The target is an SMI1/KNR4 family protein from Bacteroidaceae. Its binding site spans a helix, several strands and the neighboring loops, and mixes aromatic side chains with charged ones.

Target sequence: MEELRIIGKPTIYGDLDFLDRFSFTNGRKFPTSYQKFVKRFGYGRVLGEWFIYIPMGDYGDSWNIRSEEIRSTYYDDVIQGELWFDLEPDGTIEIVKQLVPFAQSENGYYLFWNIASQPIINEFDIYITDFRGLGVRKVATSIDELIDKMIDKNRFNEVMPLFCQEPYSPIFECIEELH

Starting minibinder, 94 residues: MSEEEIMQKLLRKVKEKSLKEVDELLEEAKYNYHRRKDIYKFLQIMQKGMKELFRDLKKEGLDSKEIRKFIPTEAAEFAEKAHKEFMKELDKIR

Computed backbone of the complex, before any changes:
């Protein structure tokens, strides 16, 4: 994993006991790359515009709250057969049923784990879509790989669409107080 | 009316409704500013509009494949423009 330059002081790490003990309904745990990310950086702004949500109990940006909000505002209608967005190239109804959100950008992109997958031991395939419904794409096999792609001028379009001209800055801006 | 004309008419209705909701969000943000929450609500307004557009086009009998081509092409341009303007206006409130 490329080193992110830390701006500020890592302060808010969230509920680390929950991070360690949580299991999805299929018995899988949070992926190793996520656990390492949370323990190293905590909560903050990633790559200049992204938030990787972490477990923070009842705080509004806690992973358990934001994950459900993204899922309910975005995918519940898929199950009802009101598919308003493109599944191509990598999405299917079966995959969408297994997607669990974990990150969001200020530009309306969303990142998900396919919790039915195991491309690497204790990892999930990572999928991206956006608020405009431009499709569902498999983009990485770990958070480490995802970040490496997003900061690399030769690989960032493996994650972000071609009209995005520049890779992200390799920074993590720490949030030191919850408001 | 042609399929294209139906799609453009319904898109225009959704654009007008979505912009009204965005204006209301911006007015409320002047009194209760919270950057991340305001961005989340903007994205929800846009997604709700796209869901409504899809539903309305389906009721007109259009094929789901044609709708999925249309929405990302036409609604995405609107959503991008609206997003840029929203972020600009939101930054003025700080």
């Amino acid at each position: 994993m490329e080193e992110l330059r830390i701006i500020g002081k890592p302060t808010i790490y969230g509920d680390l006991d929950f991070l360690d003990r949580f299991s999805f309904t299929n018995g899988r745990k949070f992926p190793t790359s996520y656990q390492k990310f949370v323990k190293r950086f905590g909560y903050g702004r990633v790559l200049g515009e992204w938030f990787i949500y972490i477990p923070m109990g009842d705080y509004g940006d806690s992973w358990n709250i934001r994950s459900e909000e993204i899922r309910s505002t975005y995918y519940d209608d898929v199950i009802q057969g009101e598919l308003w967005f493109d599944l191509e190239p990598d999405g299917t109804i079966e995959i969408v049923k297994q997607l669990v959100p974990f990150a969001q950008s200020e530009n309306g992109y969303y990142l998900f784990w396919n919790i039915a997958s195991q491309p690497i031991i204790n990892e999930f395939d990572i999928y991206i879509t956006d608020f405009r419904g431009l499709g569902v794409r498999k983009v990485a096999t770990s958070i480490d790989e995802l970040i490496d792609k997003m900061i690399d001028k030769n690989r960032f379009n493996e994650v972000m669409p071609l009209f995005c001209q520049e890779p992200y800055s390799p920074i993590f801006e720490c949030i030191e107080e919850l408001h | 009316m042609s399929e294209e004309e139906i799609m453009q008419k319904l898109l225009r209705k959704v654009k007008e409704k979505s912009l009204k909701e965005v204006d209301e969000l911006l007015e409320e943000a002047k009194y209760n500013y919270h950057r991340r929450k305001d961005i989340y609500k903007f994205l929800q307004i846009m997604q709700k509009g796209m869901k409504e557009l899809f539903r309305d086009l389906k009721k007109e009998g259009l094929d789901s494949k044609e709708i999925r081509k249309f929405i990302p092409t036409e609604a995405a341009e609107f959503a991008e423009k609206a997003h840029k303007e929203f972020m600009k206006e939101l930054d003025k409130i700080r």

All structures and binding effects described here come from computation, and none is an experimental result. Each design is compared with the baseline, the best design so far. Changes are always in the binder, and the residues they touch belong to the target.

Problem. In helix 2, leucine 43 rests on Gly108 and Phe131, and phenylalanine 54 on Glu82, Leu83 and Trp84. What follows from changing leucine 43 to serine and phenylalanine 54 to alanine?

Solution. The design probably ranks worse. Serine keeps Phe131 and hydrogen-bonds to Gln104, but alanine only grazes Trp84. Shrinking both side chains likely leaves less nonpolar surface buried.

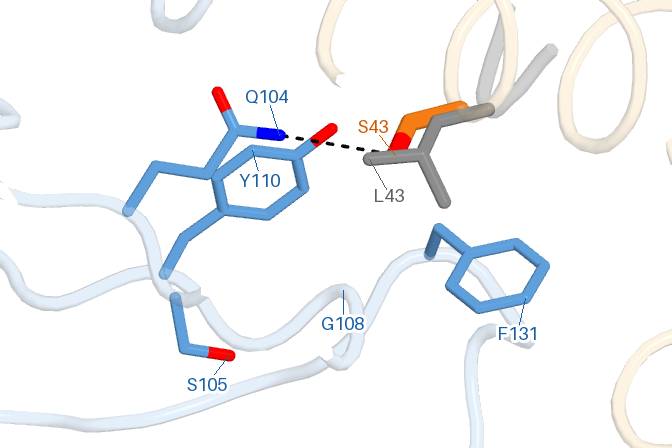
Leucine 43 to serine near Gln104, Gly108 and Phe131, with the old side chain gray, the new one orange and target residues blue. Here and below, any dashes link polar atoms that lie close in one sampled model; the text goes by what most predictions agree on, which may be fewer bonds.

Problem. Methionine 50 in helix 2 lies against Trp84 and Arg132, while methionine 87 in helix 3 brushes Glu106. How does changing methionine 50 to isoleucine and methionine 87 to arginine fare?

Solution. The pair is predicted to be tolerated, and the baseline stands. Isoleucine keeps both partners, which may explain the tie, and arginine hydrogen-bonds to Asn107.

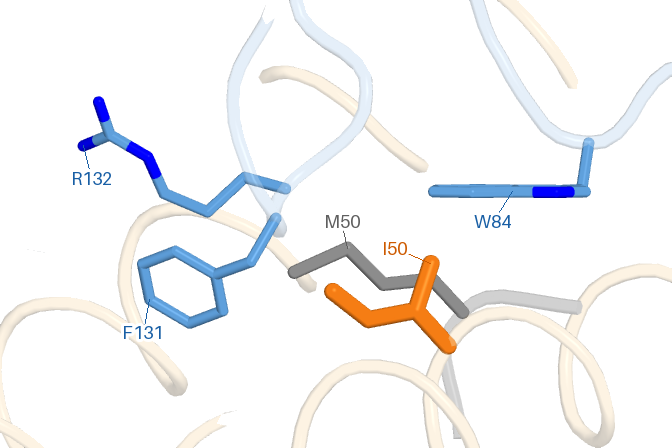
Methionine 50 to isoleucine, with target Trp84, Phe131 and Arg132.

Problem. Alanine 79 in helix 3 sits against Phe131 and Arg132. What if we change alanine 79 to asparagine and methionine 87, at the edge of Glu106, to asparagine?

Solution. The predicted loss is large. Position 79 loses Arg132, position 87 has no lasting partner, and binder Arg35 loses its salt bridge to Glu106. Asparagine may be too bulky or polar for alanine's place, though either change could be responsible.

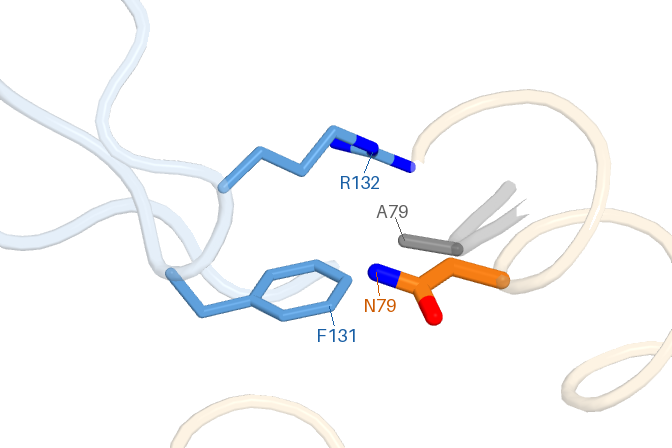
Alanine 79 to asparagine, with target Phe131 and Arg132.

Problem. Consider leucine 43 to valine, at Gly108 and Phe131, with phenylalanine 54 to alanine, at Glu82, Leu83 and Trp84. How does this compare?

Solution. It ranks worse. Valine reaches only Gly108 and alanine only Trp84, while binder Met46 and Ala79 lose Phe131. Even with both positions nonpolar, shorter side chains seem to loosen the packing.

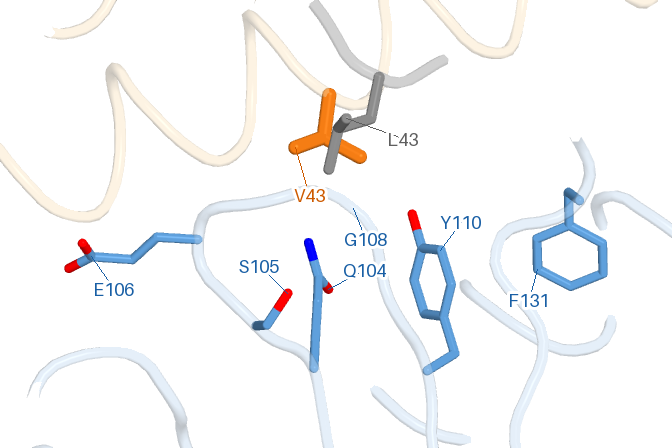
Leucine 43 to valine, with target Gly108, Tyr110 and Phe131.

Problem. In helix 2, arginine 36 touches Phe51, hydrogen-bonds to Tyr59 and pairs with Asp61. Lysine 51 pairs with Asp77, touches Trp84 and hydrogen-bonds to the Thr73 backbone. What do arginine 36 to proline and lysine 51 to arginine do?

Solution. They bring a predicted gain and enter the baseline. Proline keeps Phe51, arginine keeps Asp77 and Trp84, and binder His34 now hydrogen-bonds to Tyr59 and Asp61. Proline may steady the start of the helix and make room for that histidine, but neither change is tested alone.

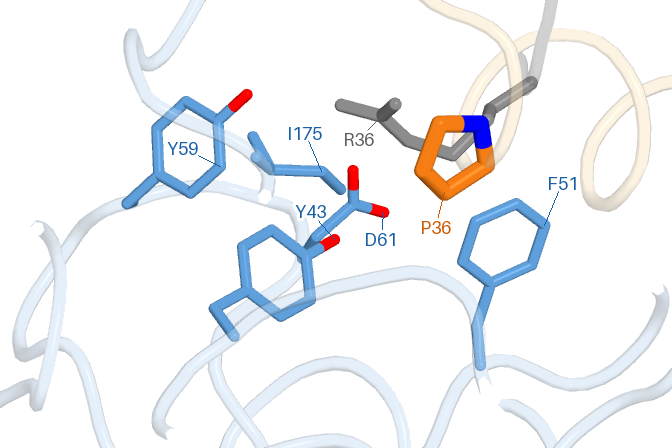
Arginine 36 to proline, with target Phe51, Tyr59 and Asp61.

Problem. Along helix 2, isoleucine 39 meets Glu106 and methionine 46 meets Phe131. What is the effect of isoleucine 39 to glutamine plus methionine 46 to glutamine?

Solution. The design is predicted to bind far worse. Both contacts survive and Gln39 adds a hydrogen bond to Glu106, but binder His34 loses its bonds to Tyr59 and Asp61. Burying polar amides may cost more than the new bond repays.

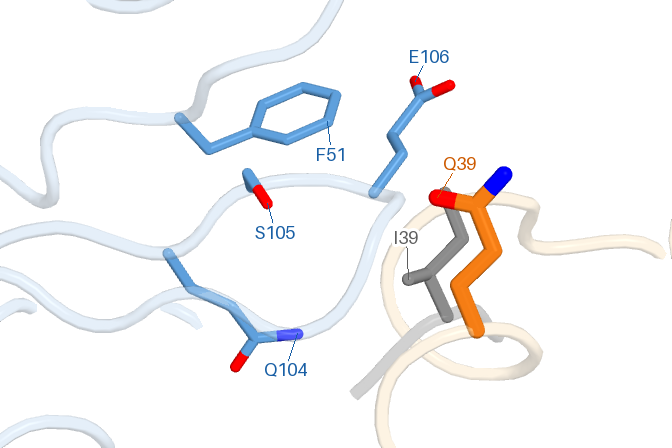
Isoleucine 39 to glutamine, with target Phe51, Gln104 and Glu106.

Problem. In this baseline, leucine 43 nestles among Gln104, Gly108, Tyr110 and Phe131, and phenylalanine 54 still covers Glu82, Leu83 and Trp84. How do leucine 43 to arginine and phenylalanine 54 to isoleucine rank?

Solution. Far worse. Arginine hydrogen-bonds to Gln104 and the Ser105 backbone, but binder Gln47 loses Tyr110, and isoleucine retains only Trp84. A charge in a largely aromatic pocket and the missing ring are both plausible costs.

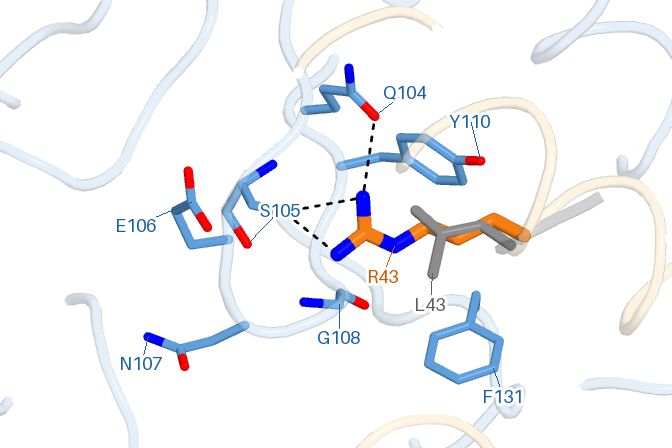
Leucine 43 to arginine, with target Gln104, Ser105, Tyr110 and Phe131.

Problem. In helix 3, alanine 76 lies against Arg132 and Leu134, and methionine 87 against Glu106. What happens with alanine 76 to tyrosine and methionine 87 to proline?

Solution. The pair is predicted to be severely damaging, and no reliable binding arrangement emerges. With no contacts to inspect, we can only suspect that tyrosine crowds the target or proline disrupts the helix.

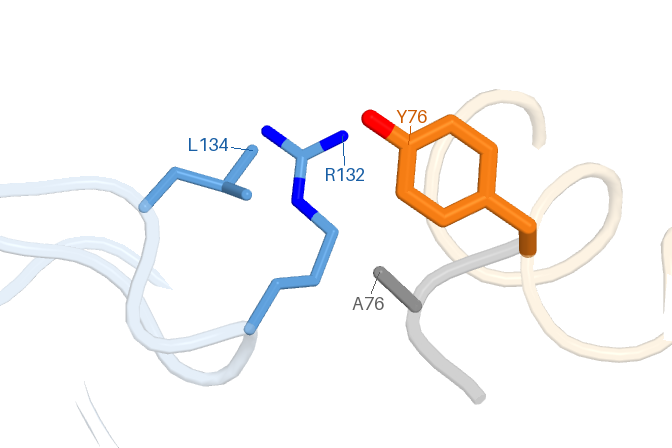
Alanine 76 to tyrosine, with target Arg132 and Leu134.

Problem. Leucine 43 occupies the pocket by Tyr110 and Phe131, while arginine 51 pairs with Asp77 and touches Trp84. How does leucine 43 to serine with arginine 51 to tyrosine fare?

Solution. There is a large predicted loss. Serine keeps only a hydrogen bond to Gln104, and tyrosine touches Asp77 without a salt bridge. The vacated pocket is a likely cause, although tyrosine may contribute.

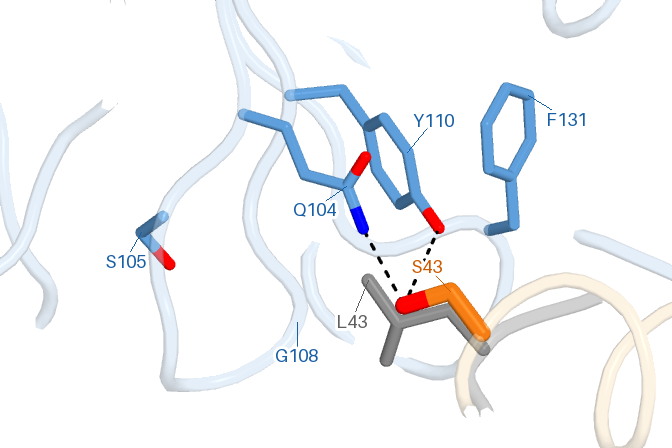
Leucine 43 to serine, with target Gln104, Tyr110 and Phe131.

Problem. Arginine 68 in helix 3 hydrogen-bonds to the Leu83 backbone. What results from arginine 68 to phenylalanine together with leucine 43 to isoleucine, in the Tyr110 and Phe131 pocket?

Solution. This design ranks far worse. Isoleucine holds Gly108 and Phe131 but misses Gln104 and Tyr110, and phenylalanine trades the hydrogen bond for contact with Phe85 and Asp86. The pocket may need leucine's shape as well as its size, but the lost bond could also matter.

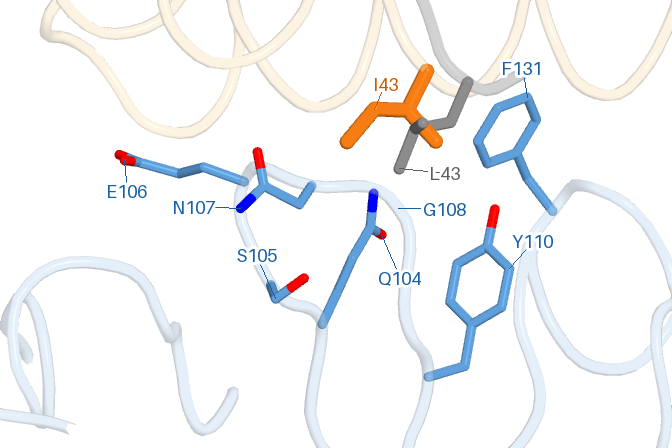
Leucine 43 to isoleucine, with target Gln104, Gly108, Tyr110 and Phe131.

Problem. Methionine 50 touches Trp84 and Arg132, and glutamate 80 in helix 3 now only skims Arg132. What do methionine 50 to asparagine and glutamate 80 to serine do?

Solution. Together they are predicted to be advantageous and join the baseline. Asparagine keeps Trp84 alone, and serine hydrogen-bonds to Arg132. Shorter side chains may let that arginine settle against helix 3.

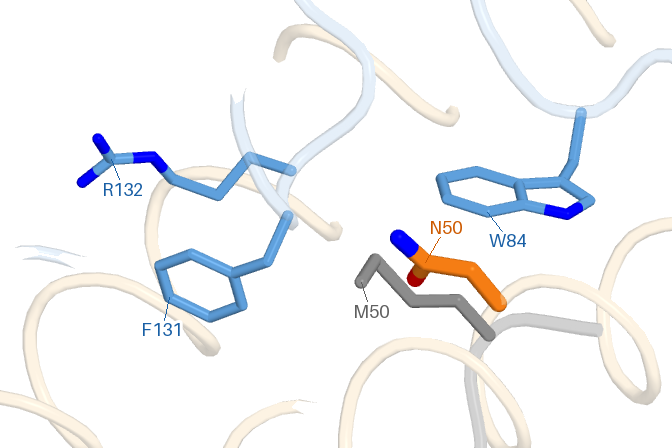
Methionine 50 to asparagine, with target Trp84, Phe131 and Arg132.

Problem. Histidine 34, in the loop before helix 2, hydrogen-bonds to Tyr59 and Asp61. Proline 72 in helix 3 hardly reaches Leu134. How do histidine 34 to aspartate and proline 72 to arginine compare?

Solution. The design ranks better and becomes the baseline. Aspartate keeps the Tyr59 bond despite sitting near the like-charged Asp61. Arginine forms a salt bridge with Asp86, and binder Arg68 settles onto Leu83 and Trp84. A firmer hold on this target loop may explain the gain, though the credit cannot be divided.

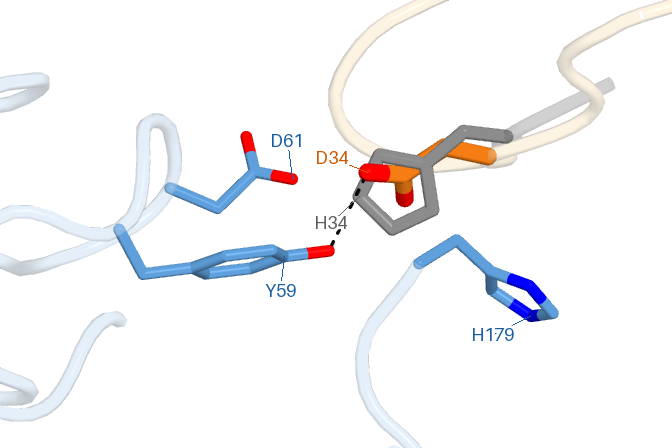
Histidine 34 to aspartate, with target Tyr59, Asp61 and His179.

Problem. Proline 36 rests on Phe51 and alanine 76 on Arg132. What follows from proline 36 to aspartate and alanine 76 to asparagine?

Solution. The design is predicted to bind worse. Aspartate pairs with Arg66 but approaches Asp61, and asparagine hydrogen-bonds to the Arg132 backbone. Binder Arg35 loses Phe51 and binder Phe42 loses Phe131. Repulsion and disturbed packing may outweigh the new bonds.

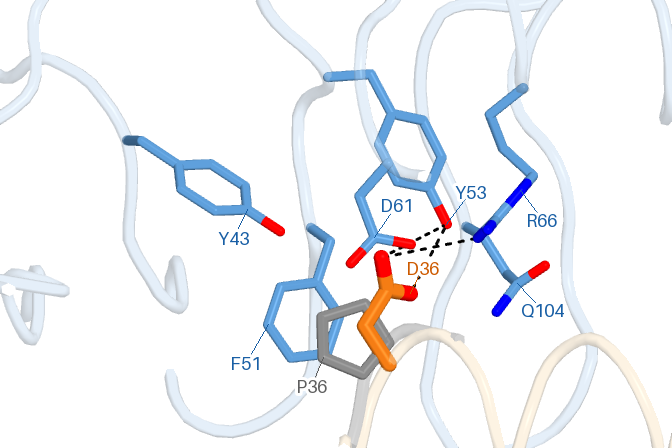
Proline 36 to aspartate, with target Phe51, Asp61 and Arg66.

Problem. In helix 2, phenylalanine 42 lies on Phe131 and proline 36 on Phe51. What about proline 36 to glutamate with phenylalanine 42 to arginine?

Solution. The design ranks far worse, and its placement on the target is too uncertain to read. Putting charges in place of two nonpolar contacts with aromatic rings is a plausible cause.

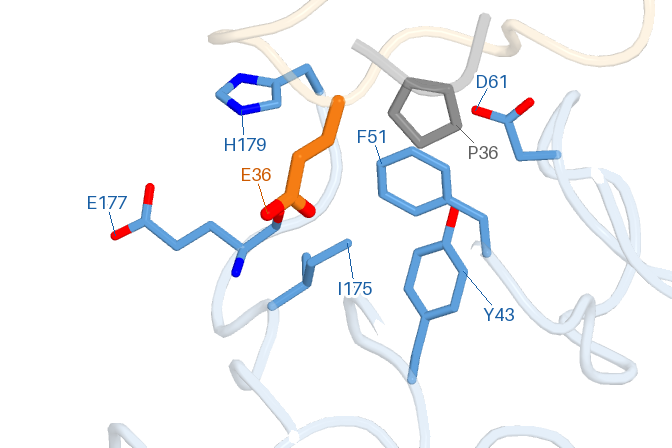
Proline 36 to glutamate, overlaid on the baseline's pose, with target Tyr43, Phe51 and Asp61.

Problem. Glutamine 44 in helix 2 has no lasting partner, and arginine 51 pairs with Asp77. How do glutamine 44 to glutamate and arginine 51 to glutamate fare?

Solution. They are predicted to be tolerated, leaving the baseline unchanged. Glu44 remains free, and Glu51 touches Trp84 and Asp77 despite sharing the latter's charge. The salt bridge appears dispensable here, perhaps because water screens these charges.

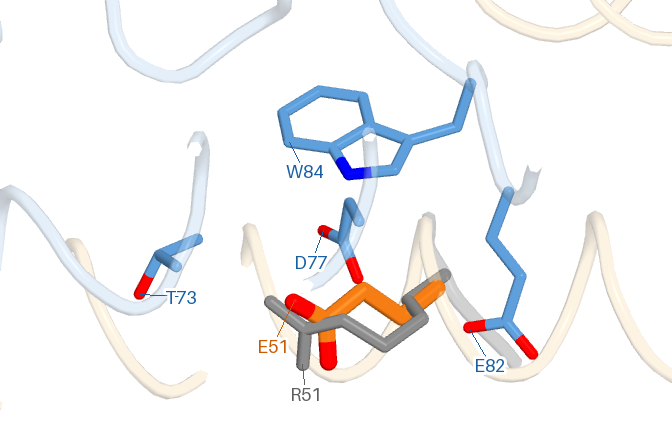
Arginine 51 to glutamate, with target Asp77 and Trp84.

Problem. What happens when glutamine 44 to glutamate, at that partnerless position, accompanies alanine 76 to glycine, beside Arg132?

Solution. The design ranks about the same, so neither change is kept. Glu44 again finds no partner, glycine scarcely meets Arg132, and binder Arg68 gains a salt bridge to Asp86. Alanine's methyl group may contribute little, or the new bridge may compensate.

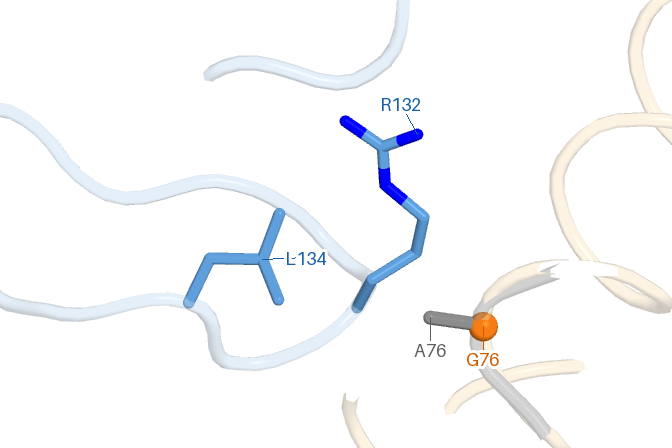
Alanine 76 to glycine, with target Arg132 and Leu134.

The best design carries histidine 34 to aspartate, arginine 36 to proline, methionine 50 to asparagine, lysine 51 to arginine, proline 72 to arginine and glutamate 80 to serine. It ranks far better than the start, with a confidently predicted interface.

Final sequence: MSEEEIMQKLLRKVKEKSLKEVDELLEEAKYNYDRPKDIYKFLQIMQKGNRELFRDLKKEGLDSKEIRKFIRTEAAEFASKAHKEFMKELDKIR

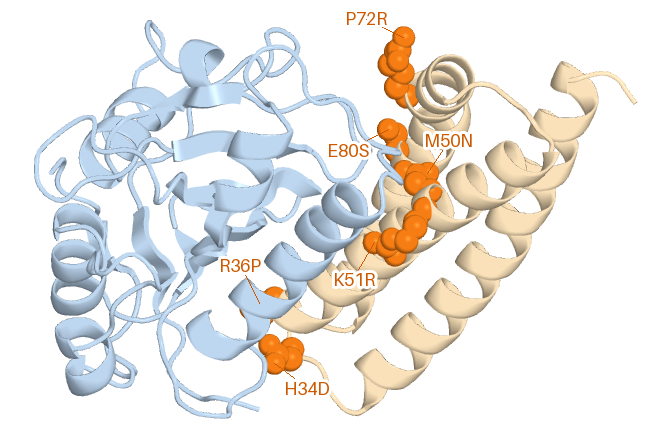
The final complex, with the target pale blue, the binder pale orange and side chains that differ from the start as orange spheres.

Because the changes come in pairs, lessons about single positions remain inferences. The predictions favor a nonpolar core on the binder: Leu43 in the pocket by target Tyr110 and Phe131, Phe42 and Met46 on Phe131, Ile39 against Glu106, and Phe54 over Leu83 and Trp84. They also favor small side chains at binder positions 76, 79 and 80, facing target Arg132, and the polar Asn50 beside Trp84.

At the edges, they favor binder Pro36 on target Phe51, a hydrogen bond from position 34 to Tyr59, and arginines at 68 and 72 along the target loop from Leu83 to Asp86. Binder positions 44 and 51 appear more permissive. The designs to avoid replace Leu43, shrink Phe54, enlarge Ala76 or Ala79, put an acid at 36, or trade core packing for polar groups, even when a new hydrogen bond forms.